# Mutating an antibody Fv against a Tistrella SirA family protein

The starting design was an antibody Fv seated on a largely helical face of a SirA family protein from Tistrella. All structures here were computer models, and every binding outcome was predicted from them rather than measured.

Target: MQAGTTGAGEPQSPGNFQAPGNPQAPANPQAPGNPDGPVALVVDAEGLVCPWPVLKARKALNTLAAGAVIEVIATDPASYIDIPAFCDTGGHVLLDQRRDGPRFVYRVRKGAGD

Starting design: VH: QVQLQESGPGLVKPSETLSLTCTVSGFSISGYYWHWVRQAPGKGLEWLGVIGHGIYEYYNTPFTSRLTISVDTSKNQFSLKLSSVTAADTAVYYCARLYYFAFSHWGQGTLVTVSS VL: EIVLTQSPDFQSVTPKEKVTITCRASQSVIDFLHWYQQKPDQSPKLLIKHASTLESGIPSRFSGSGSGTDFTLTINSLEAEDAATYYCQQQFSRPTTFGQGTKLEIK

In silico complex, binder last:
């Protein structure tokens, strides 16, 4: 079993809390930027099917200031395509996108919002 | 620029298998959702199914026993096989790319006629 | 399955007039409702995405509104080239479904 957090190794690298502020993302395959910052909100989308992971992520980001980071946890494989497309269309930054056992975990930084 | 083009036989005999291929240029096929949609002559659009990212596929309920969608990444293509066809399967068949929940790109469509 | 019902099925219209097409969903699709234009012997073309967002390259005379179950496509000053069949489509719930279509012809 590989010990590192890079490449196909162990998919863990978080530091999380729910207070206002910026969160972080682990796991790699590496996301752009530094995903290790604080998470403002964890979005639990386990067991939900498309489009609900995107809807919950959108709702969460609408409550937060630009630069804030959320973590989205989903189990629907459709989220693996839907969350990146949501970020691209909405001007958000996908910091991390990884599989953690039966879960897909995303870290998203809210864009400036034009 | 992303382009999609359907290819395959335009005439298929009843009870046989309809087989079509969509060739994708401008994007890698393995990162997106790819759909098949059809339109019977003079009728509306009917969704058939989807394949995405090599880990996801879903077929519209009437087709679950007859339809297979598959990907060939080396050729940047995805394909449709519809078995046990009847005249009701005569239609223009479209391949399409879904991006953020909307069909942003469509092939030109290919007419498949099911006839003896 | 979510049924989309368009109104009208057919409309003969005069150039430069305002045209309104409606789409009613059998249950809420929130804003996961899109509009397509299909001219004879052509593939569908995306006009409006997510109820109200105009697709790049589409003339500004086209607009969309609504959320939930009731949606509207508007053409504010009809051009002859807008003669086509228009479809709404929901991507909220699988299977994705289309409305039955609205055919516009020019008088």
């Amino acid at each position: 079993m590989q010990a590192g957090t890079t490449g196909a190794g162990e998919p863990q690298s978080p530091g999380n809390f729910q207070a206002p502020g910026n969160p972080q993302a682990p796991a790699n395959p590496q996301a752009p930027g530094n995903p290790d910052g604080p998470v403002a909100l964890v979005v639990d989308a386990e067991g939900l099917v498309c489009p609900w992971p995107v809807l919950k992520a959108r709702k969460a980001l609408n409550t937060l200031a630009a630069g804030a980071v959320i973590e989205v946890i989903a189990t629907d494989p459709a989220s693996y395509i839907d969350i990146p497309a949501f970020c691209d269309t909405g001007g958000h930054v996908l910091l991390d996108q990884r599989r953690d056992g039966p879960r897909f975990v995303y870290r998203v930084r809210k864009g400036a919002g034009d | 620029q992303v382009q999609l083009q359907e290819s395959g036989p335009g005439l298929v005999k009843p009870s046989e298998t309809l087989s079509l291929t969509c060739t994708v240029s401008g994007f890698s096929i393995s990162g997106y959702y790819w759909h098949w949609v059809r339109q019977a002559p003079g009728k509306g659009l009917e969704w058939l199914g989807v394949i995405g990212h090599g880990i996801y596929e879903y077929y519209n309920t009437p087709f679950t026993s007859r339809l297979t969608i598959s990907v060939d990444t080396s050729k940047n293509q995805f394909s449709l096989k519809l078995s046990s066809v009847t005249a009701a399967d005569t239609a223009v068949y479209y391949c399409a790319r879904l991006y953020y929940f909307a069909f942003s790109h469509w092939g030109q469509g290919t007419l498949v006629t099911v006839s003896s | 399955e979510i049924v989309l019902t368009q109104s009208p099925d057919f409309q003969s219209v005069t150039p430069k007039e305002k045209v309104t097409i409606t789409c009613r969903a059998s249950q809420s699709v929130i804003d996961f409702l899109h509009w397509y234009q299909q001219k004879p012997d052509q593939s569908p073309k995306l006009l409006i995405k997510h109820a109200s967002t105009l697709e790049s390259g589409i003339p500004s005379r086209f607009s969309g509104s609504g959320s939930g179950t009731d949606f509207t496509l508007t053409i504010n000053s009809l051009e002859a080239e807008d003669a086509a069949t228009y479809y709404c489509q929901q991507q909220f719930s699988r299977p994705t479904t289309f409305g039955q279509g609205t055919k516009l012809e020019i008088k």

With each chain numbered sequentially, heavy-chain Y99, Y100 and F101 of CDR-H3 lay across the helices bearing target V54 and A85. Heavy-chain Y33, H53 and I55 met the target between P77 and D82. Light-chain I30, F32 and F92 covered target P51, W52 and L55, while light-chain D31 paired with target R58.

Each trial mutated the best design so far, called the reference, and was compared with it.

## Trial 1: heavy-chain F101N + light-chain D31F

Heavy-chain F101 rested against target C50, P51, V54 and D82, and light-chain D31 formed a salt bridge with target R58. When it came to F101N + D31F, predicted binding got far worse. The variant could not be placed reliably. Losing either the aromatic packing or the charge pair could have been responsible.

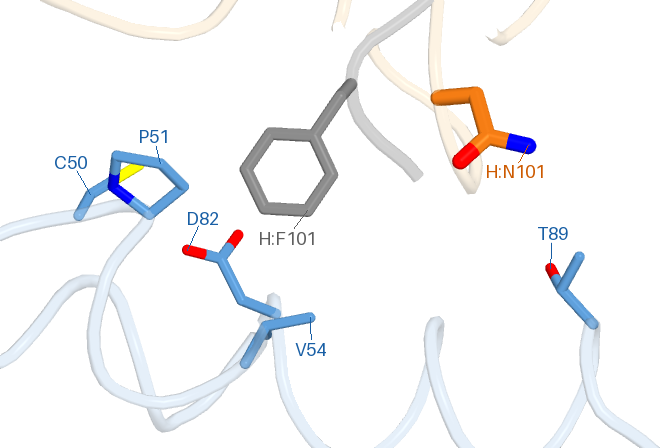
Heavy-chain F101N is overlaid on the earlier pose, with the old side chain gray, the new one orange, and target C50, P51, V54 and D82 blue. Only one of the repeated predictions is pictured each time, with dashes for its possible hydrogen bonds; the discussion ignores those that don't recur across predictions.

## Trial 2: heavy-chain Y33A

Heavy-chain Y33, in CDR-H1, touched target A78, I81 and D82 and hydrogen-bonded to the A78 backbone. Y33A was evaluated, and the prediction was favorable, making it the reference. Alanine kept only target I81, but heavy-chain Y56 gained packing against target P77 and I81. Removing the ring probably let CDR-H2 settle closer, outweighing the lost hydrogen bond.

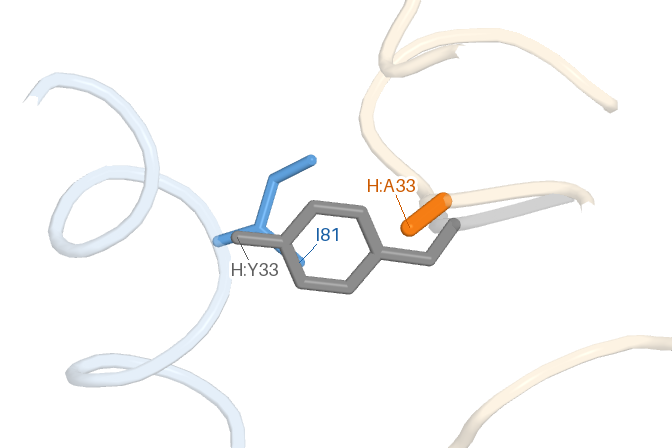
Heavy-chain Y33A is shown beside target I81.

## Trial 3: heavy-chain Y56M + Y100W

Heavy-chain Y56 covered target P77, A78 and I81, while heavy-chain Y100 met target V54, A85, F86 and T89. Y56M + Y100W was flagged as likely far looser than the reference in the prediction. No dependable pose emerged. Methionine lacks a flat ring and tryptophan may have been too large, but their effects could not be separated.

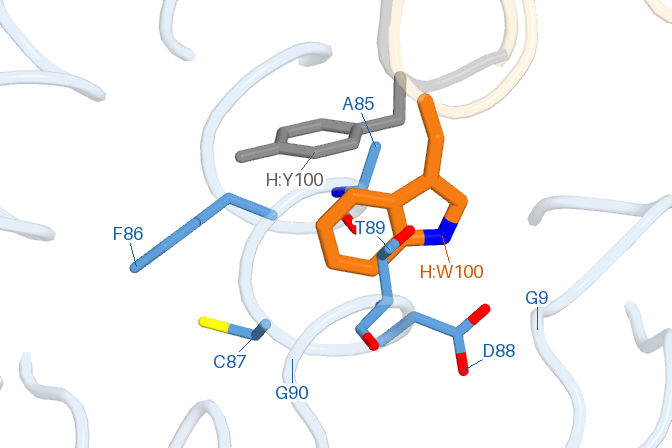
Heavy-chain Y100W is overlaid on the earlier pose near target A85, F86 and T89.

## Trial 4: heavy-chain Y56I

Here heavy-chain Y56, lying over target P77, A78 and I81, changed alone. Y56I within CDR-H2 strongly disfavored predicted binding, and the model found no convincing arrangement. Hydrophobicity alone apparently could not replace tyrosine's broad face.

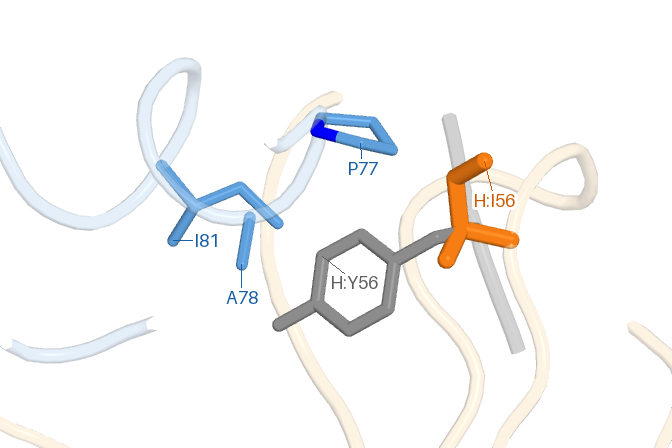
Heavy-chain Y56I is overlaid on the earlier pose near target P77, A78 and I81.

## Trial 5: heavy-chain Y32W

Heavy-chain Y32, in CDR-H1, only grazed target I81. Compared with the reference, Y32W produced roughly equivalent predicted binding and was not kept. The pose shifted, with tryptophan brushing target P11 and I81. The larger ring probably buried too little surface to matter.

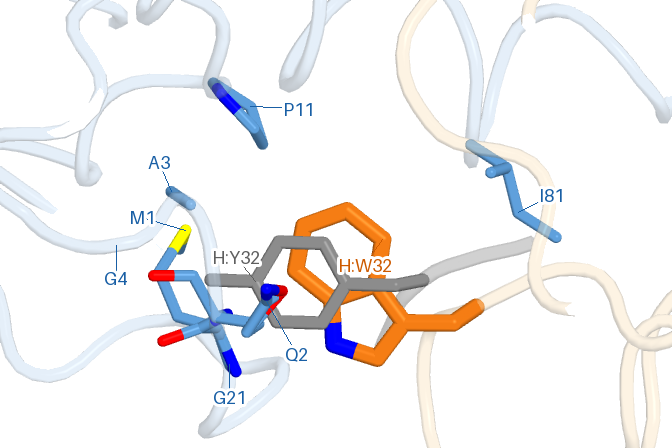
Heavy-chain Y32W is shown with target residues including P11 and I81.

## Trial 6: heavy-chain I55R

Heavy-chain I55, in CDR-H2, nestled among target P77, Y80 and I81. For the I55R variant, the interface was predicted to bind far worse. Its geometry was uncertain, but a long, charged side chain plausibly suited this nonpolar patch poorly.

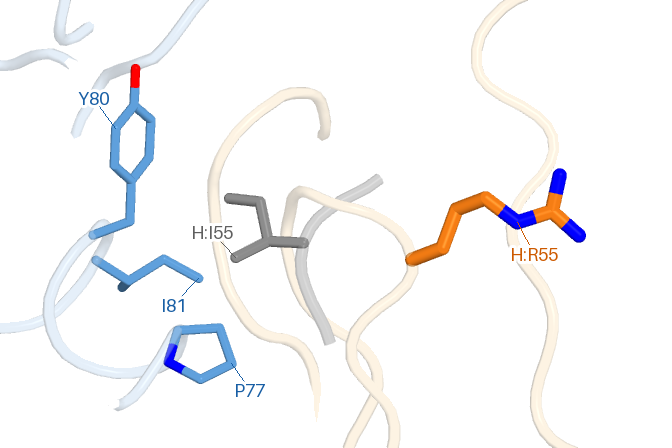
Heavy-chain I55R is overlaid on the earlier pose near target P77, Y80 and I81.

## Trial 7: heavy-chain Y100D

Heavy-chain Y100 spanned target V54, A85, F86 and T89. With Y100D, predicted binding got much worse, and no trustworthy complex emerged. Aspartate probably both left the patch uncovered and brought a charge that was costly to bury.

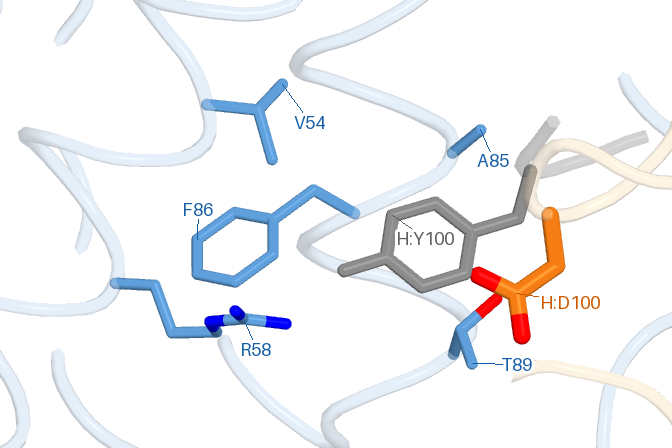
Heavy-chain Y100D is overlaid on the earlier pose near target V54, A85, F86 and T89.

## Trial 8: heavy-chain R97N + light-chain D31Y

Heavy-chain R97, in CDR-H3, had no persistent target contact, whereas light-chain D31, in CDR-L1, paired with target R58. R97N + D31Y was evaluated, and the computed call was neutral, so the reference stood. Asparagine likewise found no lasting partner, and tyrosine hydrogen-bonded to target R58. The pose moved, and light-chain I30 lost target L55. The hydrogen bond may have partly replaced the salt bridge.

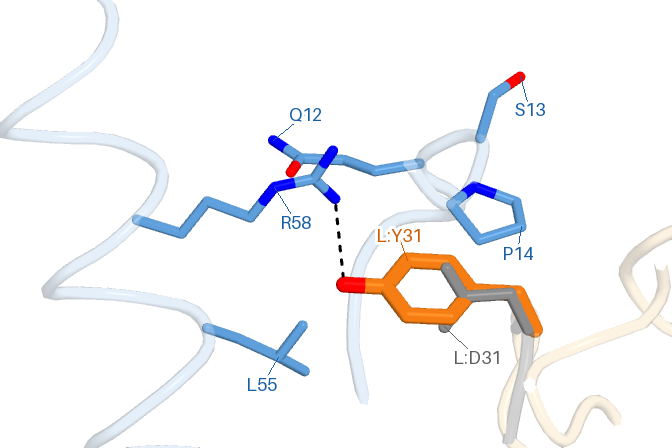
Light-chain D31Y is shown with target residues including L55 and R58.

## Trial 9: heavy-chain Y32Q + A33F

Heavy-chain Y32 skimmed target I81, and heavy-chain A33 sat against it. Y32Q + A33F was flagged, with binding expected to be far looser than the reference. Glutamine still skimmed target I81 and phenylalanine reached target A78 and I81, but the pose shifted and heavy-chain Y56 lost its I81 contact. This suggested, as trial 2 had, that a ring at heavy-chain position 33 obstructed Y56, although Y32Q may have contributed.

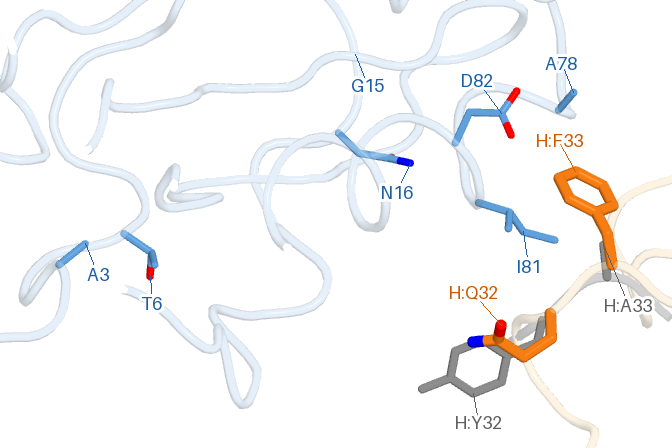
Heavy-chain Y32Q + A33F is shown with target residues including A78, I81 and D82.

## Trial 10: light-chain D31E + R94M

Light-chain D31 formed a salt bridge with target R58, and light-chain R94, in CDR-L3, formed another with target D76. Together, D31E + R94M strongly disfavored predicted binding and left the pose unresolved. Glutamate preserved its position's charge and methionine did not, making R94M the likelier cause, though it was not tested alone.

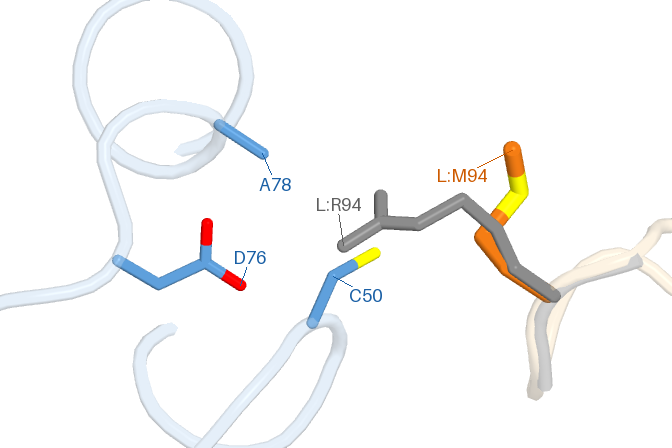
Light-chain R94M is overlaid on the earlier pose near target C50, D76 and A78.

## Trial 11: heavy-chain G31T

Heavy-chain G31, in CDR-H1, made only glancing contact with target I81. Against the reference, G31T produced about the same predicted binding and was not carried forward. The pose shifted and threonine held no consistent contact, suggesting a peripheral position.

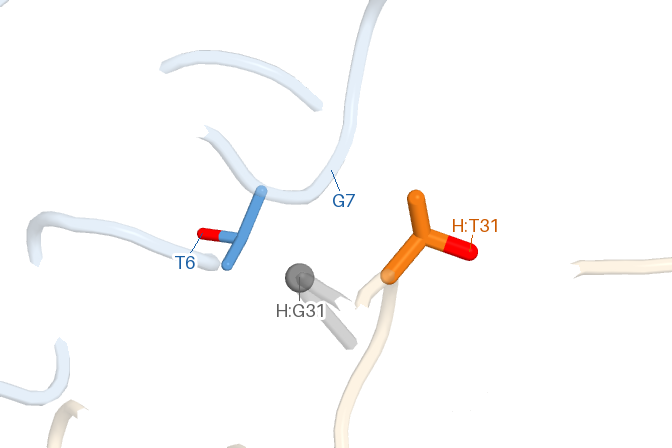
Heavy-chain G31T is shown near target T6 and G7.

## Trial 12: heavy-chain Y32N + light-chain D31E

Heavy-chain Y32 lay at the edge of target I81, and light-chain D31 paired with target R58. For the Y32N + D31E variant, the interface was predicted to bind better, and it became the reference. Both new residues kept those contacts, while light-chain I30 exchanged target L55 for W52. Glutamate's extra reach may have let CDR-L1 adjust, but the contacts did not clearly explain the gain, and neither mutation could be credited alone.

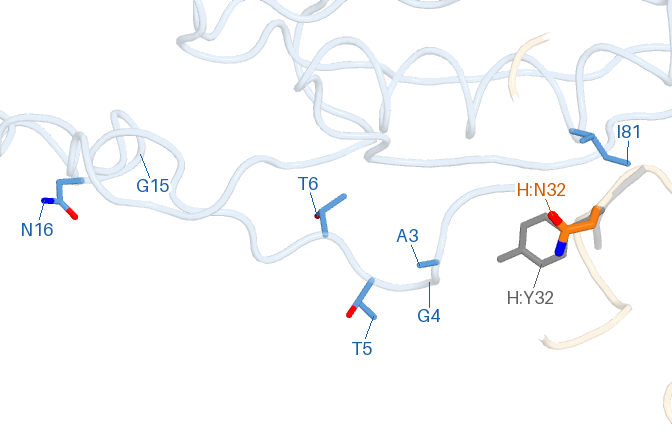
Heavy-chain Y32N is shown with target residues including T6, N16 and I81.

## Trial 13: heavy-chain Y100D + light-chain E31D

Heavy-chain Y100 still covered target V54, A85, F86 and T89, and light-chain E31 bridged to target R58. When it came to Y100D + E31D, predicted binding got far worse, with no reliable placement. Y100D had done much the same alone, so it probably accounted for most of the loss.

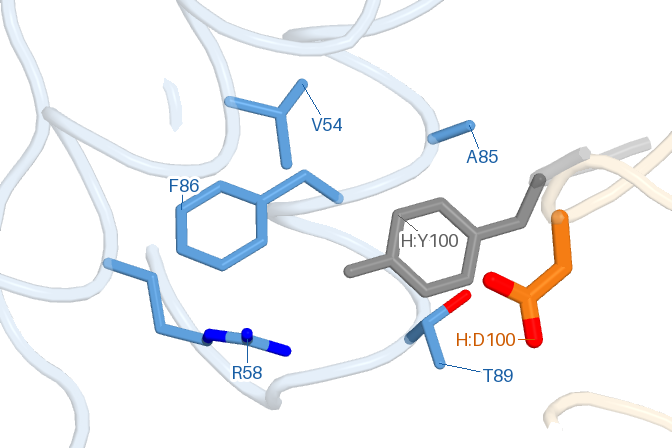
Heavy-chain Y100D is overlaid on the earlier pose near target V54, R58, A85, F86 and T89.

## Trial 14: heavy-chain Y56L

Heavy-chain Y56 leaned on target P77, A78 and I81. Y56L was evaluated, and the prediction was unfavorable. In a shifted pose, leucine retained only target A78. Heavy-chain H53 gained target Y80, and heavy-chain I55 traded target I81 for F104. The heavy-chain G54 backbone lost its hydrogen bond to target R99, and light-chain I30 left target W52. As with isoleucine, an aliphatic side chain seemed unable to anchor the loop as tyrosine had.

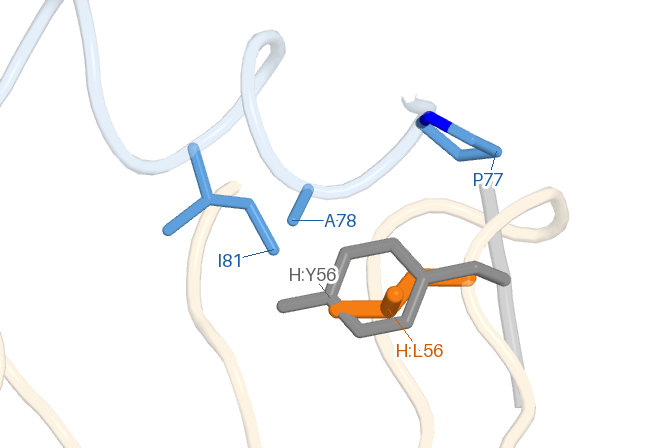
Heavy-chain Y56L is shown with target P77, A78 and I81.

## Trial 15: heavy-chain G52A

Heavy-chain G52 scarcely reached target I81. G52A within CDR-H2 favored predicted binding and became the reference. Alanine packed against target I81, while heavy-chain A33 gave up that contact. The added methyl probably filled a small gap and may also have stiffened the loop.

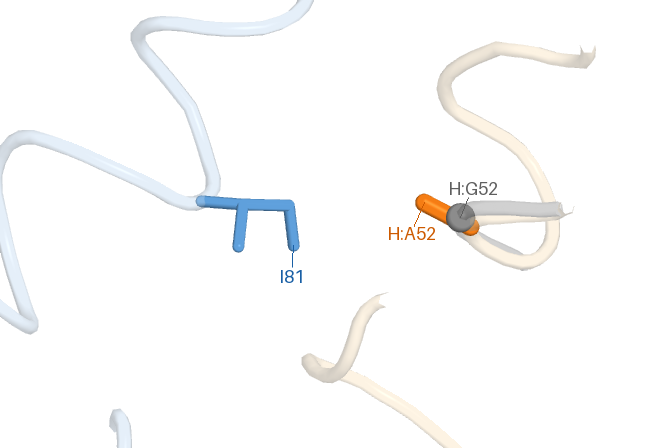
Heavy-chain G52A is shown beside target I81.

## Heavy-chain Y32N + Y33A + G52A + light-chain D31E

The best design carried these four mutations. Its interface was modelled with confidence, and its predicted binding was far better than the start's.

Final design: VH: QVQLQESGPGLVKPSETLSLTCTVSGFSISGNAWHWVRQAPGKGLEWLGVIAHGIYEYYNTPFTSRLTISVDTSKNQFSLKLSSVTAADTAVYYCARLYYFAFSHWGQGTLVTVSS VL: EIVLTQSPDFQSVTPKEKVTITCRASQSVIEFLHWYQQKPDQSPKLLIKHASTLESGIPSRFSGSGSGTDFTLTINSLEAEDAATYYCQQQFSRPTTFGQGTKLEIK

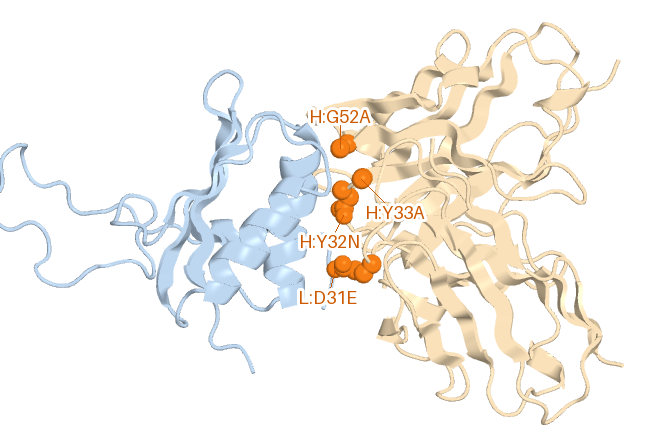
The final complex shows the target in pale blue and the binder in pale orange, with side chains that differ from the start as orange spheres.

## What the predictions favor

Across the target's helices, the predictions favor aromatics at heavy-chain Y100 and F101, though F101 was changed only alongside another mutation. Around target P77 and I81, they favor a nonpolar heavy-chain I55, a tyrosine at heavy-chain 56, and small alanines at heavy-chain 33 and 52.

Target R58 appears to want an acidic or hydrogen-bonding partner at light-chain 31. The best design used glutamate there, together with heavy-chain N32. Light-chain I30, F32 and F92 supplied nonpolar cover for target P51, W52 and L55, while heavy-chain Y99 and the G54 backbone hydrogen-bonded to target D88 and R99, respectively. None of these five binder positions was varied.

The predictions argue against arginine at heavy-chain 55, aspartate at heavy-chain 100, aliphatic replacements for heavy-chain Y56, and a bulky ring at heavy-chain 33. More tentatively, they also argue against removing the charge of light-chain R94.